The target is a hemerythrin-like metal-binding domain-containing protein from Treponema.

Target sequence: MSENAFFKWTDDLSVGFCEIDLHHKKLLLILNKFKDSLELSDADYKAQIGRIIKDLSDYTEYHFSEEEKFMKTYDCPLYETHRKMHEDFIKQVKRGLPVLVTGNKQKGAEFCSFLGNWLLNHIADADHKWAEFIHNEKA

Starting antibody Fv, numbered sequentially along each chain: VH: EVQLVESGGGLIQPGGSLRLSCAASGLTLSFYGLHWVRQAPGKGLEWVSVLYKSGDTYYADSVKGRFTISRNNSKNTLYLQMNSLRAEDTAIYYCARALGNAFFSWGQGTLVTVSS VL: DIQMTQSPSSVSASVGDRVTITCRASQGIENDVAWYQQKPGKAPQLLIYAANILQSGVPPRFSGSGSGTDFTLTITSLQPEDFASYYCQQTYDTDSYTFGGGTKVEIK

In silico complex, binder last:
């Protein structure tokens, strides 16, 4: 992660599984690209935002699917509740997409903050709960 | 909903000891970096101590050697043991939960008054 | 310790005014700055982290900027609920966090 990244990886975000940690780092990378795009001119932002949002949406769905599969593999009792959190987040993202593609940077900044705040809190709390369960089962 | 509730403040004479508690609900304290921050009456915020998820602790120079931060995971409670209290330790003490090193959640605070 | 010099210490302003608060770090701290709002008798609340990321629920009239040593919090159109004290904090040195001295925003 770059030293000037806005959404920084910190040790308290690790869930103790290398593959999942790499997914979370990639999500932060894409979010930082979104945040950086808000510093561009209106024209450059408008030209880039569609691709950035598509990359974010595609990787989020991939990551959620892989995380849910990981939890299912270990019969994690939090699976259904966690999957519902993921579903609700995806619905919110999709609801916001039409406004973002218009190139409105103020709405873009609000959406970027929403995504970043949601992701950081989700990793730090909800993901740690399932990870703690699996770590205890493997010990 | 997330709540942090401090308790244990009160009036104490210089040289005395107090232990502050911060009970958490709606989050698991052991997942986060945990802090104490104090504010003397009419003054600004002063960081006091951190207990990291790793168990590592750090203290402001003004309290080092006198204060000890700790937690009890089974009670989901953070503590600050304050010894050799001085008049300048008089403040409202807040507990705070960090994420990415910023303090995302704060308790309402507990008042400690150190006076003869 | 990294010192955070915050100015002004107070400002008198009217509803609708633009308010700018600055913090200067005694060394480079990248974008590792948080801003907090504190209303009288209440605990602080996070407004901004990483210099310019708004916390959930913070109105868009608040914005943060800066990197390195110089940081700014801006309120573009003051509302009655914004009369409060504001604090910057460096989060770069994870062994010894430090706050700026605070800025009290008062009604004129």
């Amino acid at each position: 992660m770059s030293e000037n990244a806005f959404f920084k990886w910190t040790d308290d975000l690790s869930v103790g599984f290398c593959e999942i940690d790499l997914h979370h780092k990639k999500l932060l990378l894409i979010l930082n690209k979104f945040k950086d795009s808000l510093e561009l001119s209106d024209a450059d932002y408008k030209a880039q935002i569609g691709r950035i949002i598509k990359d974010l949406s595609d990787y989020t769905e991939y990551h959620f699917s892989e995380e849910e599969k990981f939890m299912k593999t270990y019969d994690c009792p939090l699976y259904e509740t966690h999957r519902k959190m993921h579903e609700d987040f995806i619905k919110q993202v999709k609801r916001g997409l039409p406004v973002l593609v218009t190139g409105n940077k103020q709405k873009g900044a609000e959406f970027c903050s929403f995504l970043g705040n949601w992701l950081l809190n989700h990793i730090a709390d909800a993901d740690h709960k399932w990870a703690e369960f699996i770590h205890n089962e493997k010990a | 909903e997330v709540q942090l509730v401090e308790s244990g403040g009160g009036l104490i004479q210089p040289g005395g000891s107090l232990r502050l508690s911060c009970a958490a609900s709606g989050l698991t304290l052991s997942f986060y970096g945990l802090h104490w921050v104090r504010q003397a009456p009419g003054k600004g915020l002063e960081w006091v101590s951190v207990l990291y998820k790793s168990g590592d602790t750090y203290y402001a120079d003004s309290v080092k050697g006198r204060f000890t931060i700790s937690r009890n995971n089974s009670k989901n409670t953070l503590y600050l043991q304050m010894n050799s209290l001085r008049a300048e330790d008089t403040a409202i003490y807040y507990c705070a939960r960090a994420l990415g090193n910023a303090f995302f959640s704060w308790g309402q605070g507990t008042l400690v008054t150190v006076s003869s | 310790d990294i010192q955070m010099t915050q100015s002004p210490s107070s400002v008198s302003a009217s509803v609708g005014d633009r308010v700018t608060i600055t913090c200067r770090a005694s060394q480079g701290i990248e974008n590792d700055v948080a801003w907090y709002q504190q209303k009288p008798g209440k605990a602080p609340q996070l407004l901004i982290y990483a210099a310019n990321i708004l916390q959930s629920g913070v109105p868009p009239r608040f914005s943060g900027s800066g990197s390195g040593t110089d940081f700014t919090l801006t309120i573009t159109s003051l509302q009655p609920e914004d009369f409060a004290s504001y604090y910057c904090q460096q989060t770069y040195d994870t062994d010894s966090y430090t706050f700026g001295g605070g800025t009290k925003v008062e009604i004129k």

All structures and mutation effects here are computed predictions, not measurements.

The first design changes heavy-chain Tyr32 to Phe, and this mutant is predicted to bind more avidly than the start. Tyrosine hydrogen-bonds to target Asp125, whereas phenylalanine rests against target Asp12, Ala124 and His128. Without its hydroxyl, the ring may settle more comfortably there. This becomes the running best.

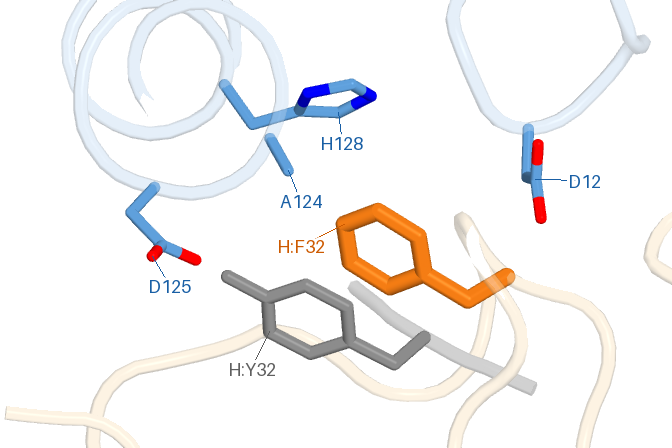
Heavy-chain Tyr32 to Phe, with the old side chain in gray, the new in orange, and target Asp12, Ala124, Asp125 and His128 in blue. Here and below, any dashes link polar atoms that lie close in one sampled model; the discussion ignores those that don't recur across predictions.

With heavy-chain Leu99 to Thr, predicted binding weakens sharply. Leucine sits against target Leu13, Leu120 and Ala124, while the mutant cannot be placed reliably on the target. Threonine is probably too small and polar for this greasy patch, and leucine stays.

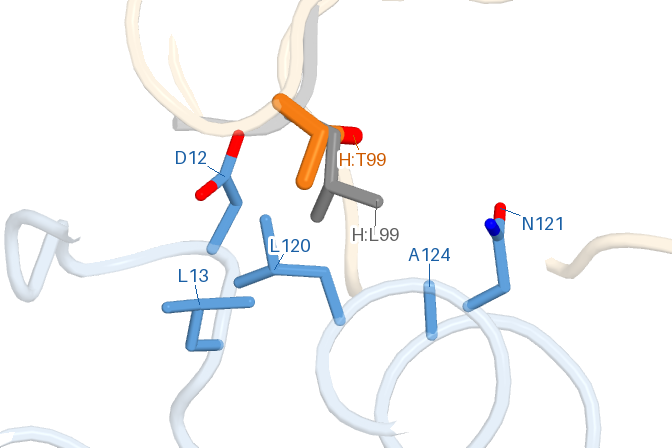
Heavy-chain Leu99 to Thr, overlaid on the earlier pose, with target Leu13, Leu120 and Ala124.

Light-chain Glu30 to Leu is expected to make the binder stick much less tightly. Glutamate lies near the like charge of target Glu3, so removing it might seem helpful, yet the binding mode becomes uncertain. The contacts don't explain this, and the mutation is dropped.

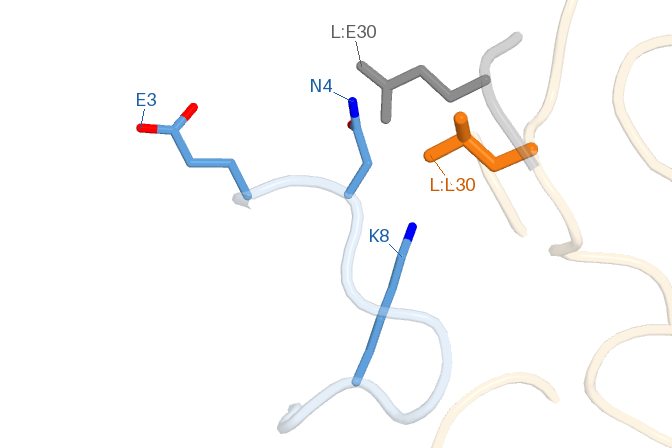
Light-chain Glu30 to Leu, with target Glu3, Asn4 and Lys8.

According to the prediction, pairing heavy-chain Thr28 to Val with heavy-chain Phe31 to Ile makes the binder far worse at holding the target. Threonine hydrogen-bonds to target Glu132, and phenylalanine leans on target His128 and Glu132. The mutant has no dependable placement. Losing either the hydroxyl or the ring could be responsible, and neither mutation is kept.

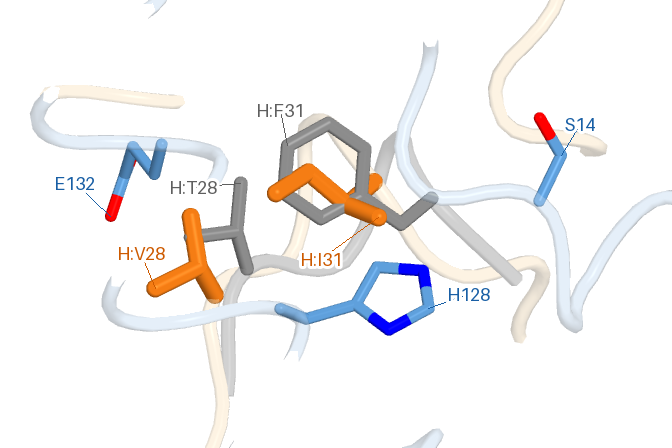
Heavy-chain Thr28 to Val and Phe31 to Ile, with target Ser14, His128 and Glu132.

The heavy-chain Phe31 to Leu mutant is predicted to bind far less avidly than the running best, and its position on the target is unclear. Leucine is still hydrophobic, which suggests that the surface at target His128 and Glu132 prefers a broad, flat ring. Phenylalanine stays.

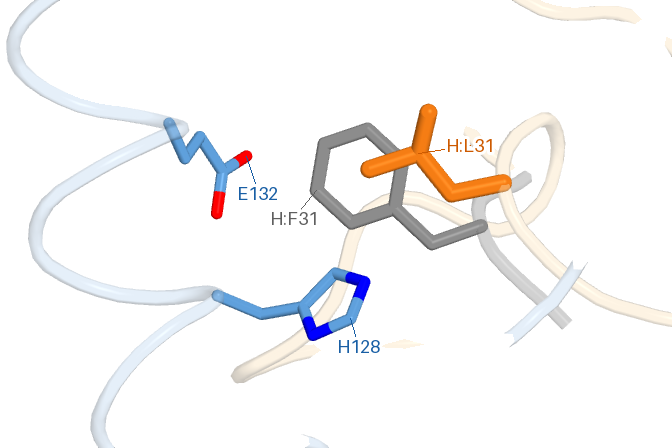
Heavy-chain Phe31 to Leu, with target His128 and Glu132.

With heavy-chain Gly100 to Leu and light-chain Tyr49 to Ser, computed binding falls steeply. Glycine only grazes target Lys8 and Thr10, but the framework tyrosine lies against target Phe7, Asn117 and Leu120 and hydrogen-bonds to that asparagine. No trustworthy arrangement emerges for the mutant. Added bulk, the missing ring or both could be the cause, and the pair is discarded.

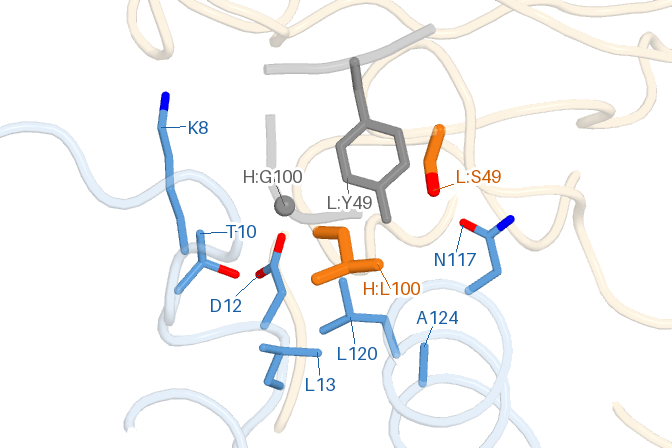
Heavy-chain Gly100 to Leu and light-chain Tyr49 to Ser, with target Lys8, Thr10, Asn117 and Leu120.

Put simply, heavy-chain Leu99 to Ile is expected to leave the binder sticking about as before. Isoleucine loses target Leu13 but keeps target Leu120 and Ala124. It branches at the same carbon as threonine, so the earlier loss more likely reflects polarity or size than branching. The running best keeps leucine.

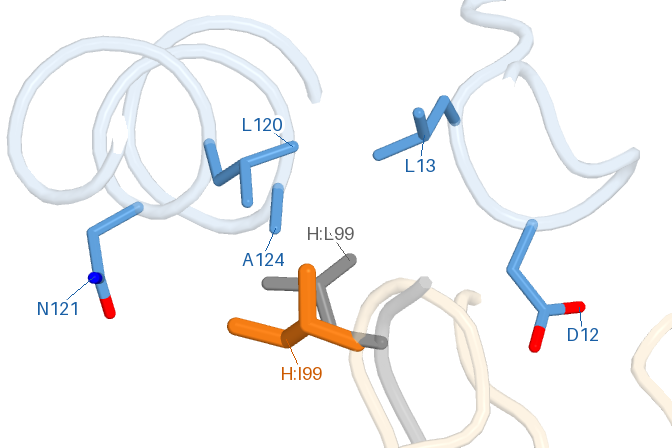
Heavy-chain Leu99 to Ile, with target Leu13, Leu120 and Ala124.

According to the prediction, heavy-chain Arg97 to Gly makes the binder much worse at holding the target. Arginine forms a salt bridge with target Asp125, and with glycine the complex is poorly defined. The lost charge pairing is a likely reason, though glycine may also loosen the loop. Arginine stays.

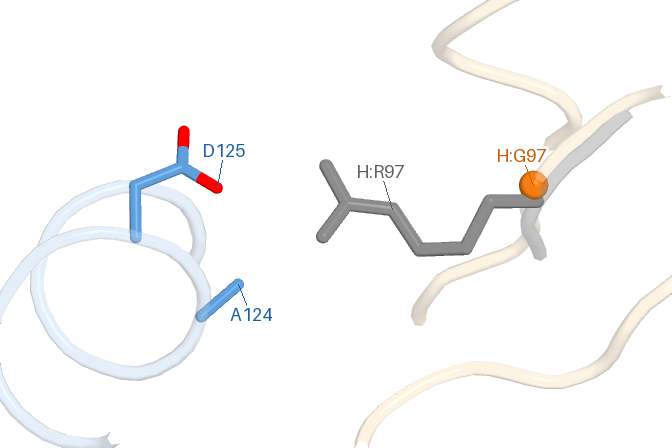
Heavy-chain Arg97 to Gly, overlaid on the earlier pose, with target Ala124 and Asp125.

The light-chain Asn52 to Ser mutant is expected to bind more avidly than the running best. Asparagine contacts target Phe6 and hydrogen-bonds to target Lys35, while serine only brushes both in this model. These lighter contacts don't explain the gain, but serine is carried forward.

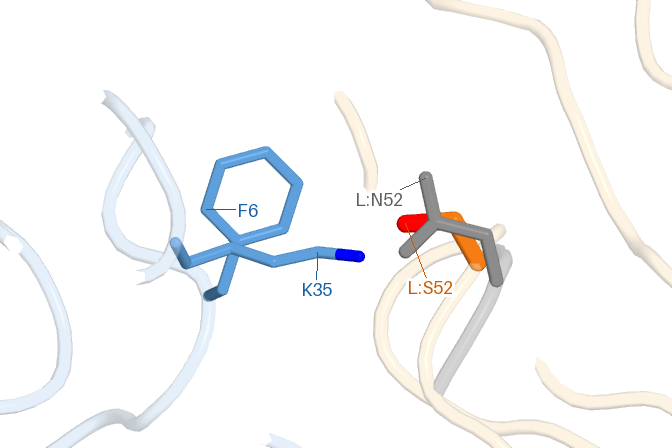
Light-chain Asn52 to Ser, with target Phe6 and Lys35.

With heavy-chain Gly100 to Asn and light-chain Gln55 to Tyr, predicted binding improves greatly. Where glycine hardly reaches target Thr10, asparagine hydrogen-bonds to the backbone of target Phe6 and Lys8 and nestles against target Phe7, Lys8 and Leu120. Where glutamine skims target Asn117, tyrosine rests on it and hydrogen-bonds to target Asn121.

Nearby, heavy-chain Phe104 now meets target Leu120, while light-chain Asn31 and Ser56 meet target Phe6 and Asn117, respectively. Both new side chains plausibly fill space while offering polar partners, so neither gets sole credit. Both join the running best.

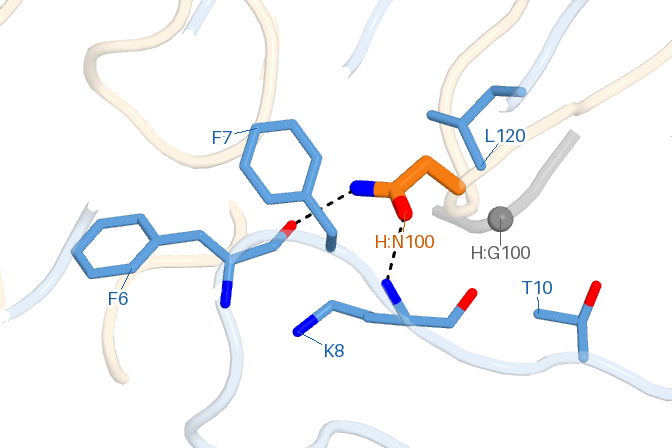
Heavy-chain Gly100 to Asn, with target Phe6, Phe7, Lys8, Thr10 and Leu120.

Light-chain Asn31 to Ala leaves the modelled binder sticking about as tightly as before. Either side chain touches target Phe6, so the amide seems dispensable. Other contacts reshuffle: heavy-chain Phe31 gains target His135, for instance, while heavy-chain Phe32 and Leu99 lose target Ala124. The mutation is not kept.

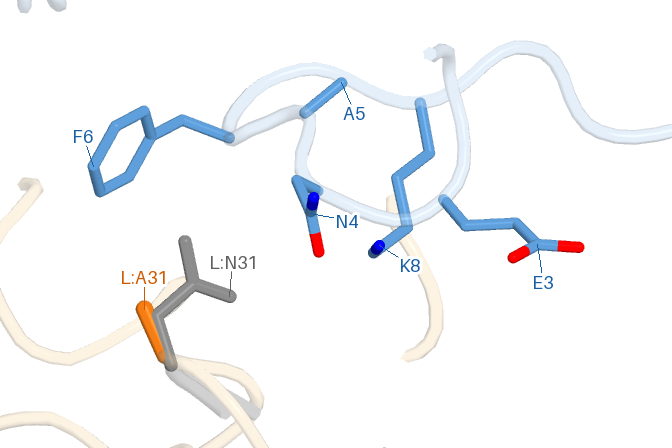
Light-chain Asn31 to Ala, with target Asn4, Ala5, Phe6 and Lys8.

According to the prediction, heavy-chain Asn100 to Gly plus light-chain Glu30 to Asp makes the binder worse at holding the target. Glycine gives up the bonds to the target backbone and only grazes target Thr10 and Asp12. Aspartate settles against target Asn4, which glutamate scarcely reaches. The lost bonds are a plausible cause, but the two effects cannot be separated. The running best stands.

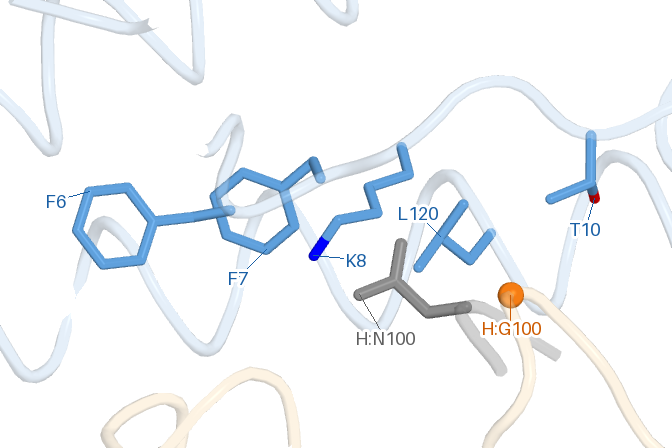
Heavy-chain Asn100 to Gly, with target Phe6, Phe7, Lys8, Thr10 and Leu120.

The heavy-chain Phe32 to Tyr mutant is predicted to bind far less avidly than the running best. The ring leaves target Asp12, Ala124 and His128, and the tyrosine hydrogen-bonds to target Glu132. The binder shifts, gaining some contacts but losing the bonds from heavy-chain Gly33 to target Asp12 and from heavy-chain Asn100 to target Phe6. Again the hydroxyl seems a poor fit, and phenylalanine stays.

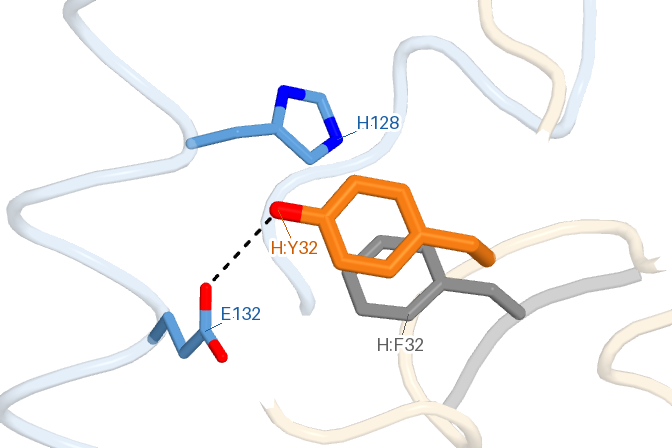
Heavy-chain Phe32 to Tyr, with the earlier binder overlaid on the new pose beside target His128 and Glu132.

With light-chain Tyr92 to Asn, computed binding holds roughly steady. Neither residue makes a lasting contact with the target, which probably explains the indifference. The running best is unchanged.

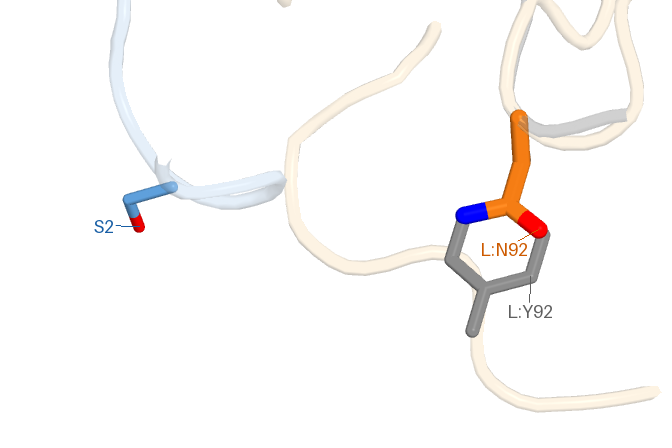
Light-chain Tyr92 to Asn, with target Ser2.

Heavy-chain Gly33 to Ser is expected to make the binder stick much less tightly. Glycine's backbone hydrogen-bonds to target Asp12, and serine also bonds to that residue. Elsewhere, however, heavy-chain Asn100 loses target Phe7, heavy-chain Phe104 loses target Leu120, and light-chain Ser56 loses target Asn117. Even a small side chain here may disturb how the antibody sits, and glycine stays.

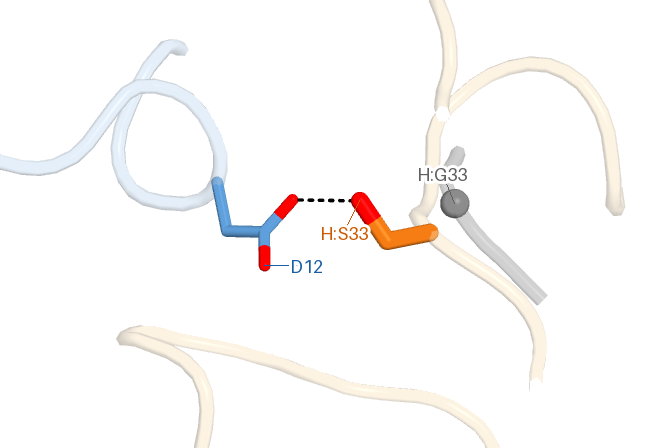
Heavy-chain Gly33 to Ser, with the earlier binder overlaid on the new pose beside target Asp12.

According to the prediction, heavy-chain Asn100 to Ser makes the binder about equally good at holding the target. Serine keeps the hydrogen bond to the backbone of target Lys8 but lacks asparagine's other contacts. A small polar group reaching that backbone may be enough. The running best retains asparagine.

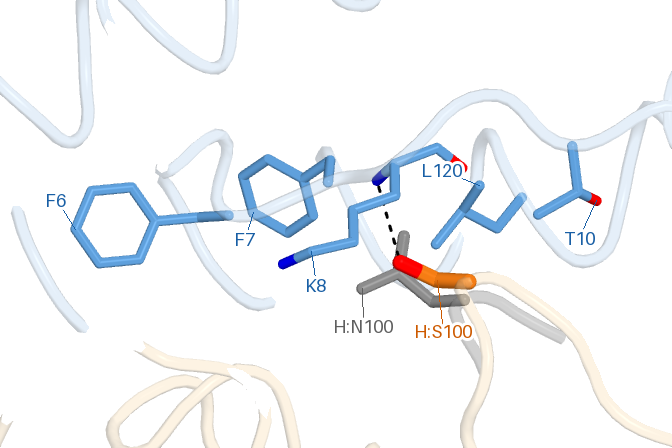
Heavy-chain Asn100 to Ser, with target Phe6, Phe7, Lys8, Thr10 and Leu120.

The best design overall combines heavy-chain Tyr32 to Phe and Gly100 to Asn with light-chain Asn52 to Ser and Gln55 to Tyr. It is predicted to bind far better than the start, with a confidently modelled interface.

Final sequence: VH: EVQLVESGGGLIQPGGSLRLSCAASGLTLSFFGLHWVRQAPGKGLEWVSVLYKSGDTYYADSVKGRFTISRNNSKNTLYLQMNSLRAEDTAIYYCARALNNAFFSWGQGTLVTVSS VL: DIQMTQSPSSVSASVGDRVTITCRASQGIENDVAWYQQKPGKAPQLLIYAASILYSGVPPRFSGSGSGTDFTLTITSLQPEDFASYYCQQTYDTDSYTFGGGTKVEIK

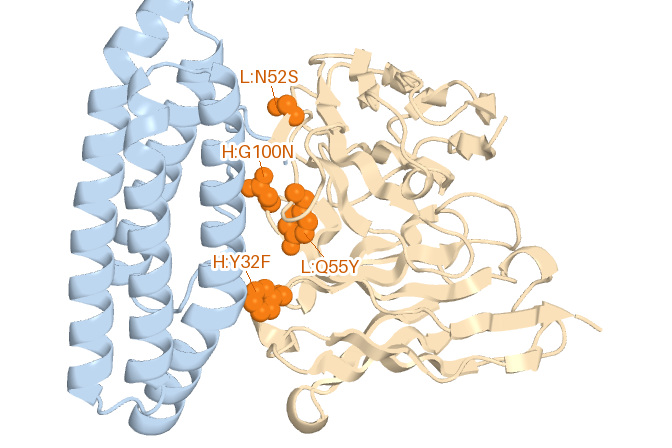
The whole final complex, with the target in pale blue, the binder in pale orange and side chains that differ from the start as orange spheres.

On the heavy chain, the predictions favor phenylalanines at 31 and 32 around target His128, glycine at 33 beside target Asp12, and arginine at 97 opposite target Asp125. They also favor leucine or isoleucine at 99, near target Ala124, and asparagine or serine at 100 to bond with the target backbone.

On the light chain, they favor serine at 52, near target Lys35, and designs with tyrosines at 49 and 55 around target Asn117, though neither tyrosine is tested alone. Light-chain positions 31 and 92 tolerate the substitutions tried.

The changes to avoid, by these predictions, are leucine at light-chain 30 and, on the heavy chain, losing the ring at 31, adding a hydroxyl at 32, or placing serine at 33, glycine at 97 or threonine at 99.